User: The target is the NIF system FeS cluster assembly NifU N-terminal domain-containing protein.

Target sequence: MYSPEVLDHFQAPRNVGEIADADAIGEVGNPISGNNIKLYLKIDDERITDARFRTFGCAASIAASSKLTEIIIGQTLEDAQQIQNDTVAEALGGLPPTKMHCSAMAADGVHTAVENYRKRQGLS

Starting nanobody, numbered sequentially along the chain: QLQLVESGGGLVQAGGSMRLSCAASGSIYDYTIGWHRQAPGKQRELVAAILRLVLYIDDSVKGRFTISRDNTKNTVYLQMNSLKVEDTAVYYCARYSPSTREYAYWGQGTQVTVSS

Structure prediction before any mutation:
């Protein structure tokens, strides 16, 4: 069912936690259903230097969030904002079609965080 | 050596609720602790897990079961609501080891029986 990469990232997720002084936060999901991701970024000179997440979800959503953090750390905000839902799924060795929304939710997390960051900078 | 002890099981009517506890002899915040169950004649299956602020719930129990942790008591909880007869099983907690890719430190288990 799931690839070895999905199982690894599900059972030993990377970069789990919060960042107290995060430069950007992206929250995606349905709090009523309990499925969500909250992504925290540290940003220096338009580059993501650290990323962490907390989540409540299924194996695919946990694995997607974990893999996403590995992909975006070190990227510029511009490059991170170009990440598509299939990018994360492909990096995990694929996801079942019924779980592709989990990859999309992870990608939406970084898009939301970058948008929130840019809004705060535009208000200064 | 880490020891995990399950408690809180018993007999409950279908539709009812029950909370299981997994008490640890040491700190568990930085480790994946999983709740598993095994019904008679079936393989053991993972139903929920927690690592720091990441919470997993299996699709078969989503919306009915929740997992939580009290770090001051080194205890992980499984809250089971809207219980069904098919939830009848022995429930175990264990710690996941990334190096072996297996769960270890299995407790003795606690029986949950859901009557119709």
């Amino acid at each position: 069912m799931y690839s070895p990469e999905v199982l690894d990232h599900f059972q030993a997720p990377r970069n789990v936690g919060e960042i107290a002084d995060a430069d950007a936060i992206g929250e995606v999901g349905n709090p009523i259903s309990g499925n969500n991701i909250k992504l925290y970024l540290k940003i220096d000179d338009e580059r993501i230097t650290d990323a962490r997440f907390r989540t409540f979800g299924c194996a695919a959503s946990i694995a997607a969030s974990s893999k996403l953090t590995e992909i975006i750390i070190g990227q510029t905000l511009e490059d991170a904002q170009q990440i598509q839902n299939d990018t994360v799924a492909e990096a995990l060795g694929g996801l079942p079609p019924t779980k592709m929304h989990c990859s999309a939710m992870a990608a939406d997390g970084v898009h939301t965080a970058v948008e929130n960051y840019r809004k705060r900078q535009g208000l200064s | 050596q880490l020891q995990l002890v399950e408690s809180g099981g018993g007999l409950v009517q279908a539709g009812g609720s029950m909370r299981l506890s997994c008490a640890a002899s040491g700190s568990i915040y930085d480790y994946t602790i999983g709740w598993h169950r095994q019904a008679p004649g079936k393989q053991r299956e993972l139903v929920a897990a927690i690592l720091r602020l990441v919470l997993y719930i299996d699709d078969s129990v989503k919306g009915r079961f929740t997992i939580s942790r009290d770090n001051t008591k080194n205890t992980v909880y499984l809250q089971m609501n809207s219980l069904k007869v098919e939830d009848t099983a022995v429930y175990y907690c264990a710690r996941y080891s990334p190096s072996t890719r297996e769960y270890a430190y299995w407790g003795q288990g606690t029986q949950v029986t859901v009557s119709s």

Expert: All structures and outcomes here are computed predictions, and none has been confirmed by experiment.

User: What does V54Y in the binder's CDR2 do?

Expert: The variant is predicted to bind far worse. Binder V54 nestles among target V16, F53, T55 and I62, and with tyrosine there the model cannot place the binder reliably. This mostly hydrophobic pocket probably lacks room for a large ring. The starting design remains the parent sequence.

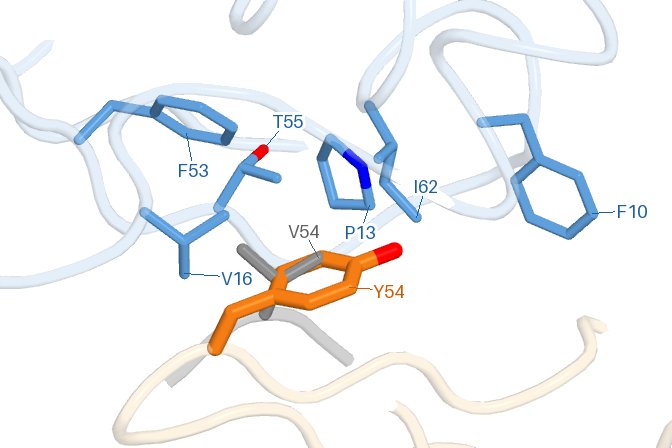
V54Y is shown with the old side chain gray, the new one orange, and target F10, P13, V16, F53, T55 and I62 blue. Only one of the repeated predictions is pictured each time, with dashes for its possible hydrogen bonds; the text follows the consensus of the predictions, so the two can differ.

User: What about Y56F/R101K?

Expert: The pair is predicted to bind better and becomes the parent sequence. In CDR2, binder F56 keeps the tyrosine's contacts with target F10, C58, A59 and I62, though binder T32 loses its hydrogen bond to the target Q11 backbone. CDR3 position 101 has no stable contact either way. Removing a hydroxyl may suit this nonpolar patch, but neither mutation is tested alone.

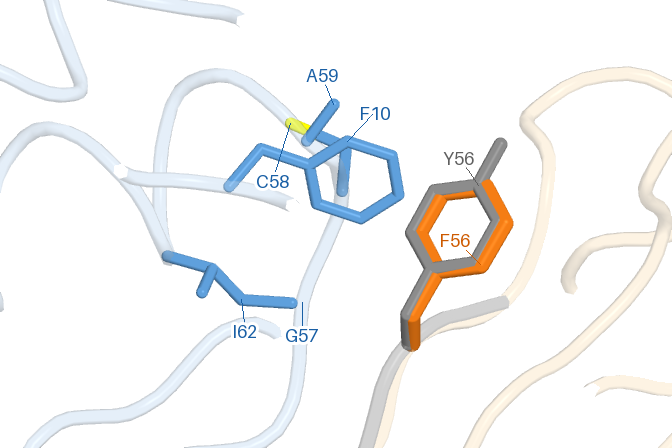
Y56F is shown with target F10, G57, C58, A59 and I62.

User: How does L53E/L55S/F56Y fare?

Expert: It comes out far behind in the prediction and is dropped. Binder E53 gains a salt bridge to target R54 but loses leucine's contact with target E18 and backbone hydrogen bond with target T55. Binder S55 keeps its backbone bonds, yet both it and binder I57 lose contact with target F56. Binder Y56 no longer reaches target I62, while binder T32 regains its bond. Lost hydrophobic packing plausibly outweighs the polar gains.

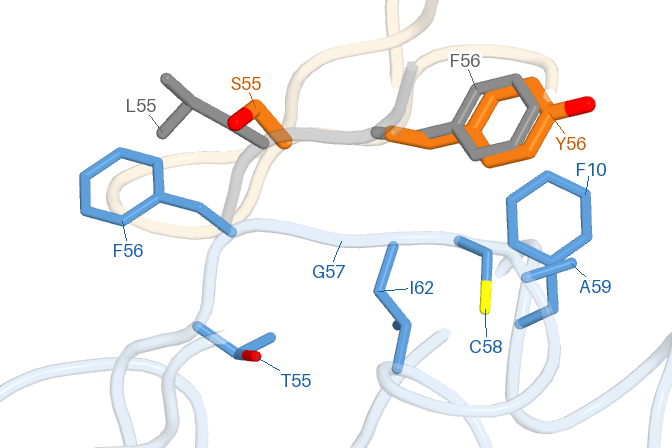
F56Y and L55S appear with target F10, T55 through A59, and I62.

User: And L51D?

Expert: It is predicted to destabilize the complex greatly, so leucine stays. In CDR2, binder L51 rests against P13 in a target loop, and the aspartate variant has no dependable binding geometry. A carboxylate is costly to strip of water, and proline offers it no hydrogen bond donor, which may explain the result.

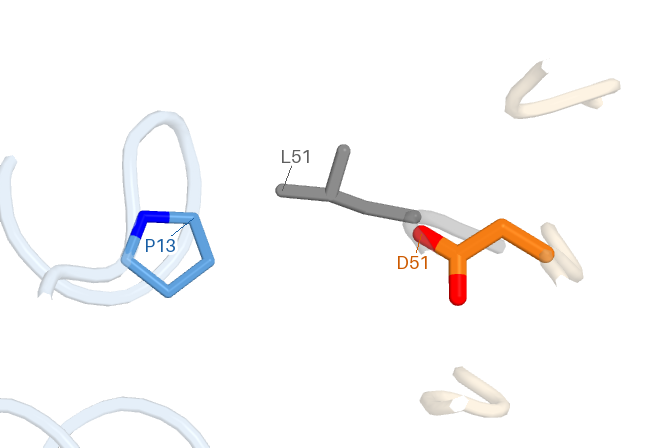
L51D is shown beside target P13.

User: What happens with R52Q?

Expert: This variant is more likely to bind, by the model, and is carried forward. Binder Q52 still lies against target V16 but gives up arginine's hydrogen bond to that residue's backbone. Elsewhere, binder T32 bonds to the target Q11 backbone again, and binder Y103 gains packing and a hydrogen bond with Q11, while binder K62 loses a bond to the target S33 backbone. The benefit may be indirect, with a shorter, neutral side chain in CDR2 letting the other loops settle around Q11.

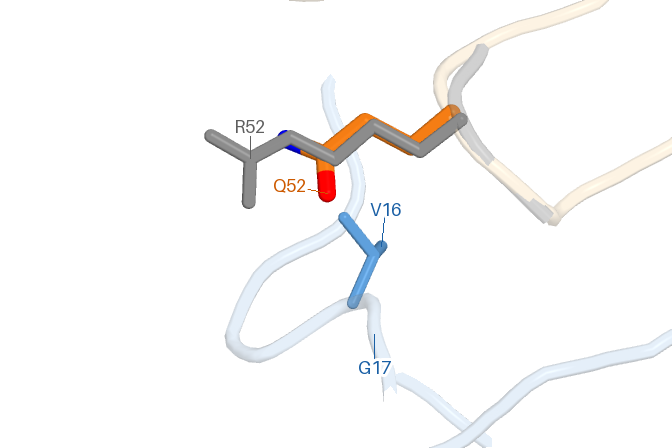
R52Q is shown with target V16 and G17.

User: What does L53H/S99D/A104E do?

Expert: It is predicted to be beneficial and becomes the parent sequence. Binder H53 keeps the packing against target R54 and the backbone bond with target T55, though it loses target E18. Binder L51 now also reaches target V16, and binder K62 recovers its bond to target S33. CDR3 positions 99 and 104 make no lasting contact before or after. L53H is the only mutation at the interface, but the trial does not isolate it.

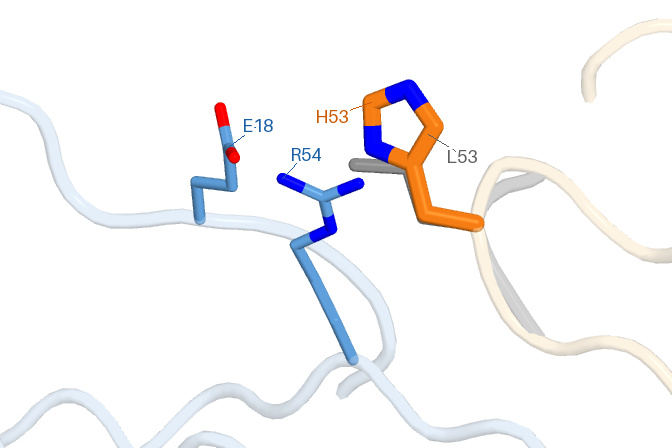
L53H appears with target E18 and R54.

User: What is the effect of L55F/Y96T?

Expert: The pair is predicted to be strongly deleterious and is discarded. In the parent sequence, binder L55 pairs its backbone with target strand residues T55 and G57 and leans on target F56, while binder Y96 in CDR3 covers target Q11 and A12. No reliable complex emerges for the variant. Phenylalanine might crowd the strand pairing, or threonine might be too short to replace the tyrosine.

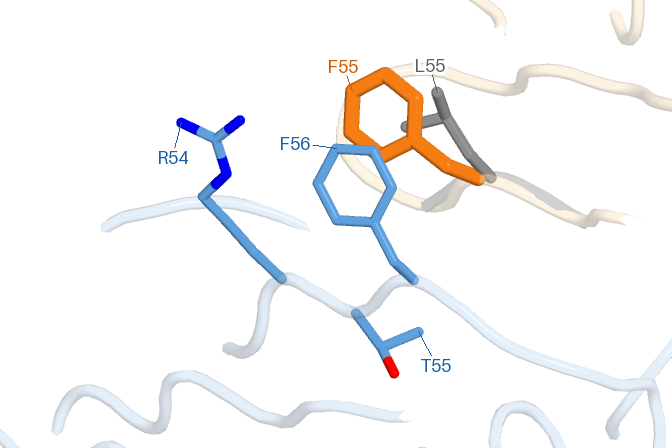
L55F is shown with target R54, T55 and F56.

User: How about Q52R/H53E/D99S?

Expert: This is predicted to bind much worse and is not kept. Binder R52 restores the hydrogen bond to the target V16 backbone, binder E53 retains histidine's contacts with target R54 and T55, and binder position 99 still has no stable partner. The contacts do not explain the loss, although the set does undo the favorable R52Q.

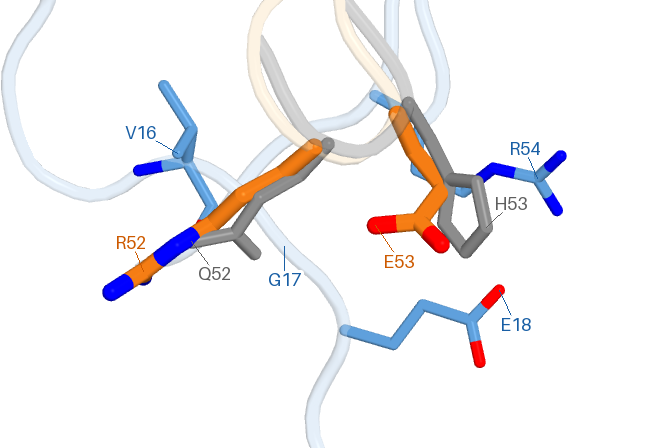
H53E and Q52R are shown with target V16, G17, E18 and R54.

User: What comes of L51W/I57L/Y96L?

Expert: It is far less likely to bind, by the model, and the parent sequence stands. There, binder L51 touches target P13 and V16, binder I57 touches target F56, and binder Y96 covers target Q11 and A12. The variant cannot be positioned with confidence. Tryptophan may be too bulky beside the target loop, but either new leucine could also contribute.

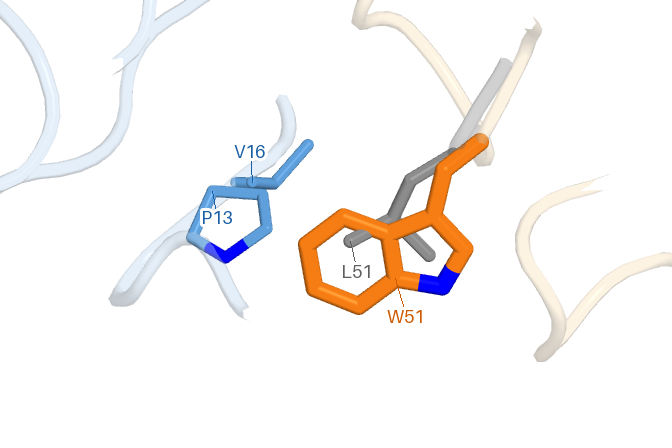
L51W appears with target P13 and V16.

User: And T32N/F56M/Y103M?

Expert: It comes out behind in the prediction and is set aside. In CDR1, binder N32 keeps threonine's bond to the target Q11 backbone and adds one to that of target F10. Binder M56 touches the same residues as phenylalanine, but binder M103 loses tyrosine's hydrogen bond and packing with target Q11. Binder L51 also slips off target V16, and binder H53 loses its backbone bond with target T55. The new bond apparently cannot repay these losses.

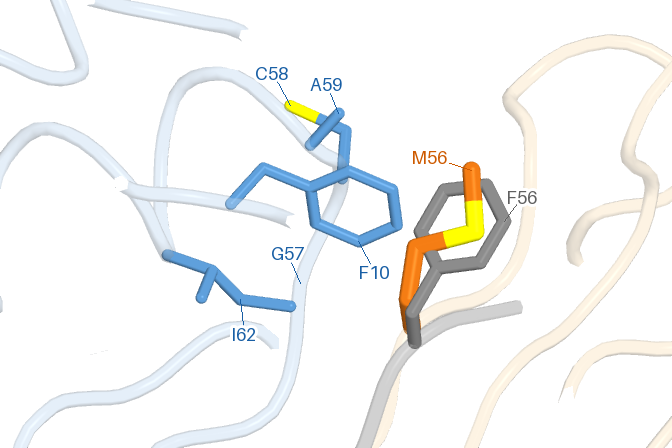
F56M is shown with target F10, G57, C58, A59 and I62.

User: What does D30N do?

Expert: It is predicted to be neutral, and the parent sequence keeps D30. This CDR1 position makes no persistent contact as either aspartate or asparagine, which is probably why removing the charge matters little.

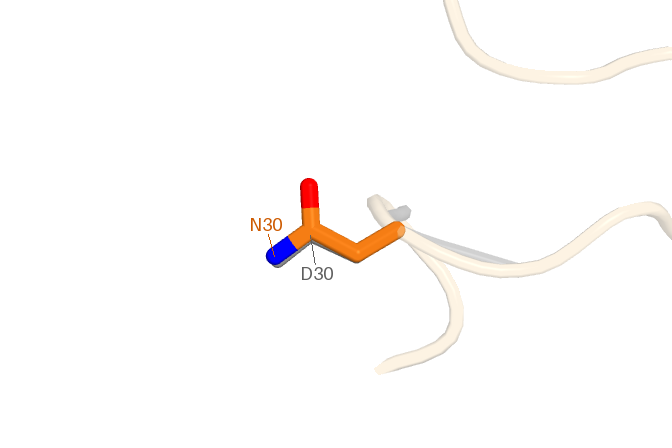
D30N is shown with no target residue near enough to draw.

User: How does V54P/Y96N/P98K fare?

Expert: It is predicted to destabilize the complex severely and is dropped. In the parent sequence, binder V54 fills its pocket, binder Y96 lies on target Q11 and A12, and binder P98 meets A12 too. The variant's placement is too uncertain to give contacts. Proline lacks an amide hydrogen and restricts the backbone, so it could distort CDR2 beside the target strand, while the polar CDR3 replacements may give up packing.

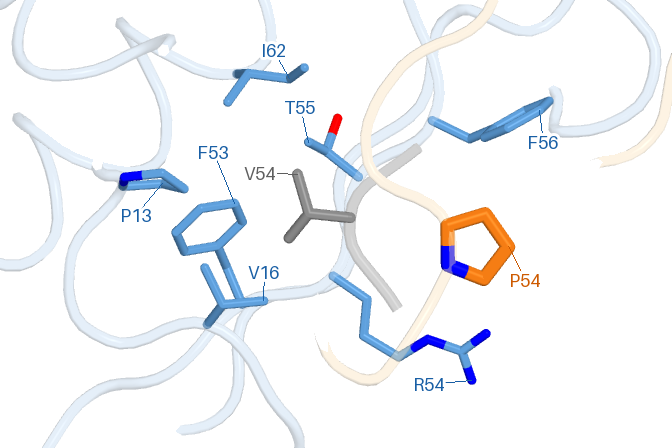
V54P appears with target P13, V16, F53 through F56, and I62.

User: What about L55D/Y103F?

Expert: By the model, this variant is much less likely to bind, so the parent sequence is unchanged. It has no trustworthy bound arrangement, leaving only the old contacts to reason from. Aspartate would put a charge where binder L55 meets the ring of target F56, and binder F103 lacks the hydroxyl that probably bonds to target Q11. Either could hurt.

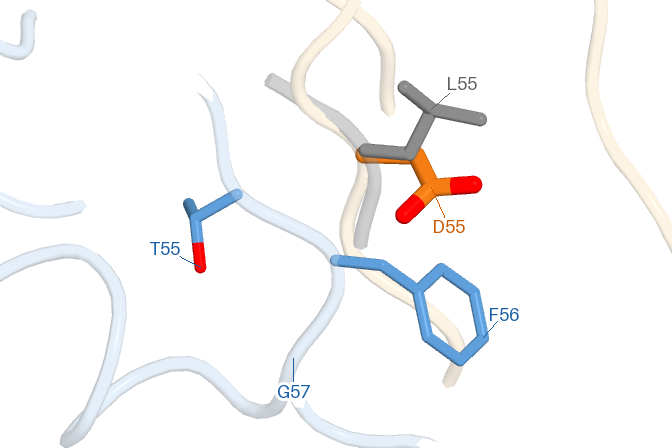
L55D is laid onto the parent sequence's pose, beside target T55, F56 and G57.

User: What happens with V54L/F56L/P98N?

Expert: It is predicted to bind far worse and is not carried forward. Binder V54 and F56 occupy neighboring hydrophobic sites that share target I62, and binder P98 touches target A12. The model finds no convincing fit for the variant. Both leucines remain nonpolar, hinting that shape matters too, though losing the CDR3 proline could also be responsible.

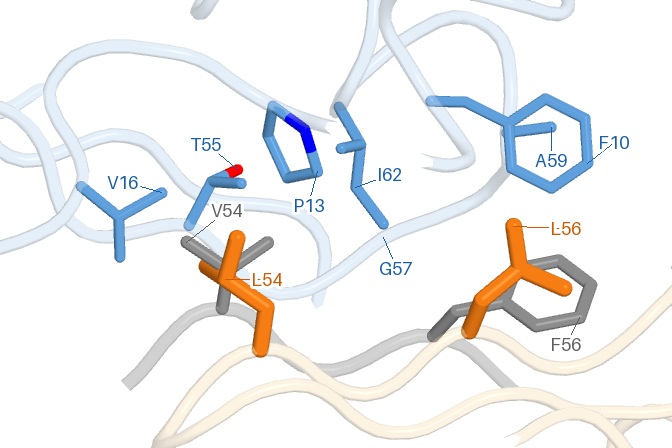
V54L and F56L are shown with target F10, P13, V16, T55, G57, A59 and I62.

User: And T32L/F56M/K101M?

Expert: The set is predicted to be highly deleterious and is discarded. Binder L32 trades threonine's hydrogen bond to the target Q11 backbone for simple packing. Binder M56 keeps phenylalanine's partners, and binder M101 loses lysine's glancing contact with target D8. Binder L51 also loses target V16, and framework K62 loses its bonds to target S33 and N35. Such scattered losses suggest the binder shifts as a whole.

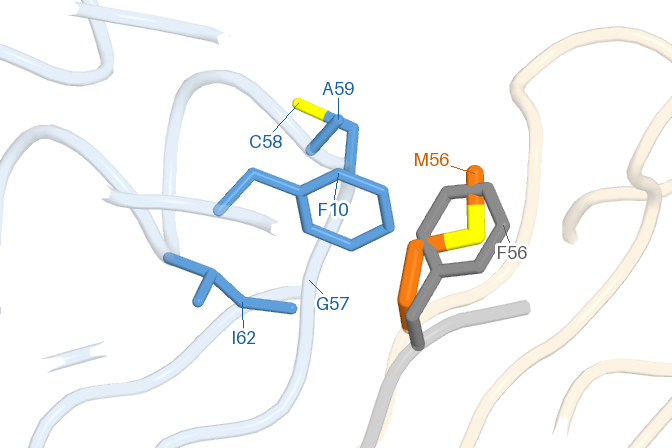
F56M appears with target F10, G57, C58, A59 and I62.

User: What does L55N/I57L/Y96W do?

Expert: It comes out far behind in the prediction and is not kept. Binder N55 retains the backbone bonds with target T55 and G57, and both it and binder L57 still touch target F56. Binder W96 keeps target Q11 but loses A12. These modest changes hardly explain so large a drop, though a polar amide may suit the target's aromatic ring less than leucine does.

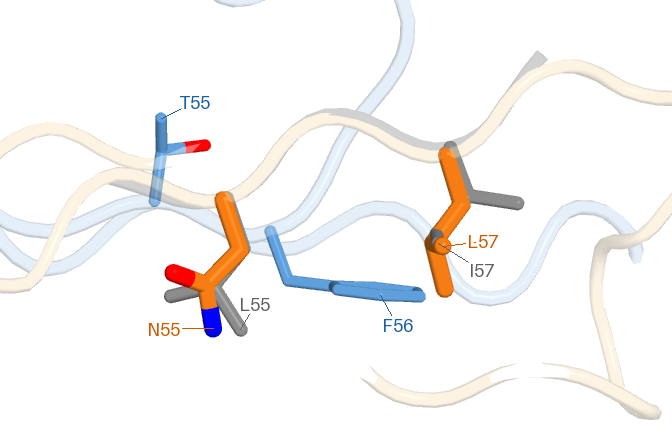
L55N and I57L are shown with target T55 and F56.

User: Which design is best overall?

Expert: The one carrying R52Q/L53H/Y56F/S99D/R101K/A104E, which is predicted to bind far better than the start and has a confidently modelled interface.

Final sequence: QLQLVESGGGLVQAGGSMRLSCAASGSIYDYTIGWHRQAPGKQRELVAAILQHVLFIDDSVKGRFTISRDNTKNTVYLQMNSLKVEDTAVYYCARYSPDTKEYEYWGQGTQVTVSS

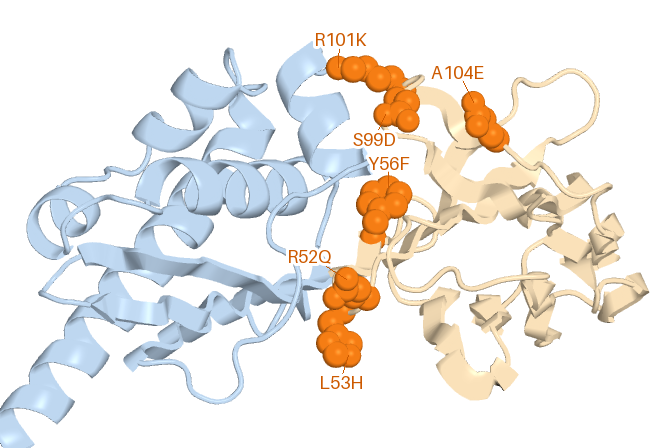
The whole final complex is shown with the target pale blue, the binder pale orange, and side chains that differ from the start as orange spheres.

User: What does this target want from a binder?

Expert: The predictions favor a CDR2 that pairs its backbone with target T55 and G57 and surrounds that pairing with well-fitted hydrophobic side chains. That means binder L51 against target P13 and V16, compact V54 in its pocket, L55 and I57 on target F56, and binder F56 on the patch around target F10 and I62. Glutamine is favored over arginine at binder position 52. Histidine is accommodated at 53, while both sets with glutamate there fall far behind.

Around this core, the favored design holds target Q11 and A12 with binder T32, Y96, P98 and Y103. Framework D59 forms a salt bridge with target K99, and framework K62 bonds to target S33 and N35.

The clearest things to avoid are a large ring at binder position 54 and an acid at 51, each tested alone. Every set replacing binder L55 or Y96, or removing the ring at 56, is also predicted to bind worse, though the blame there cannot be assigned to one mutation. An added hydrogen bond or salt bridge does not by itself ensure a better prediction.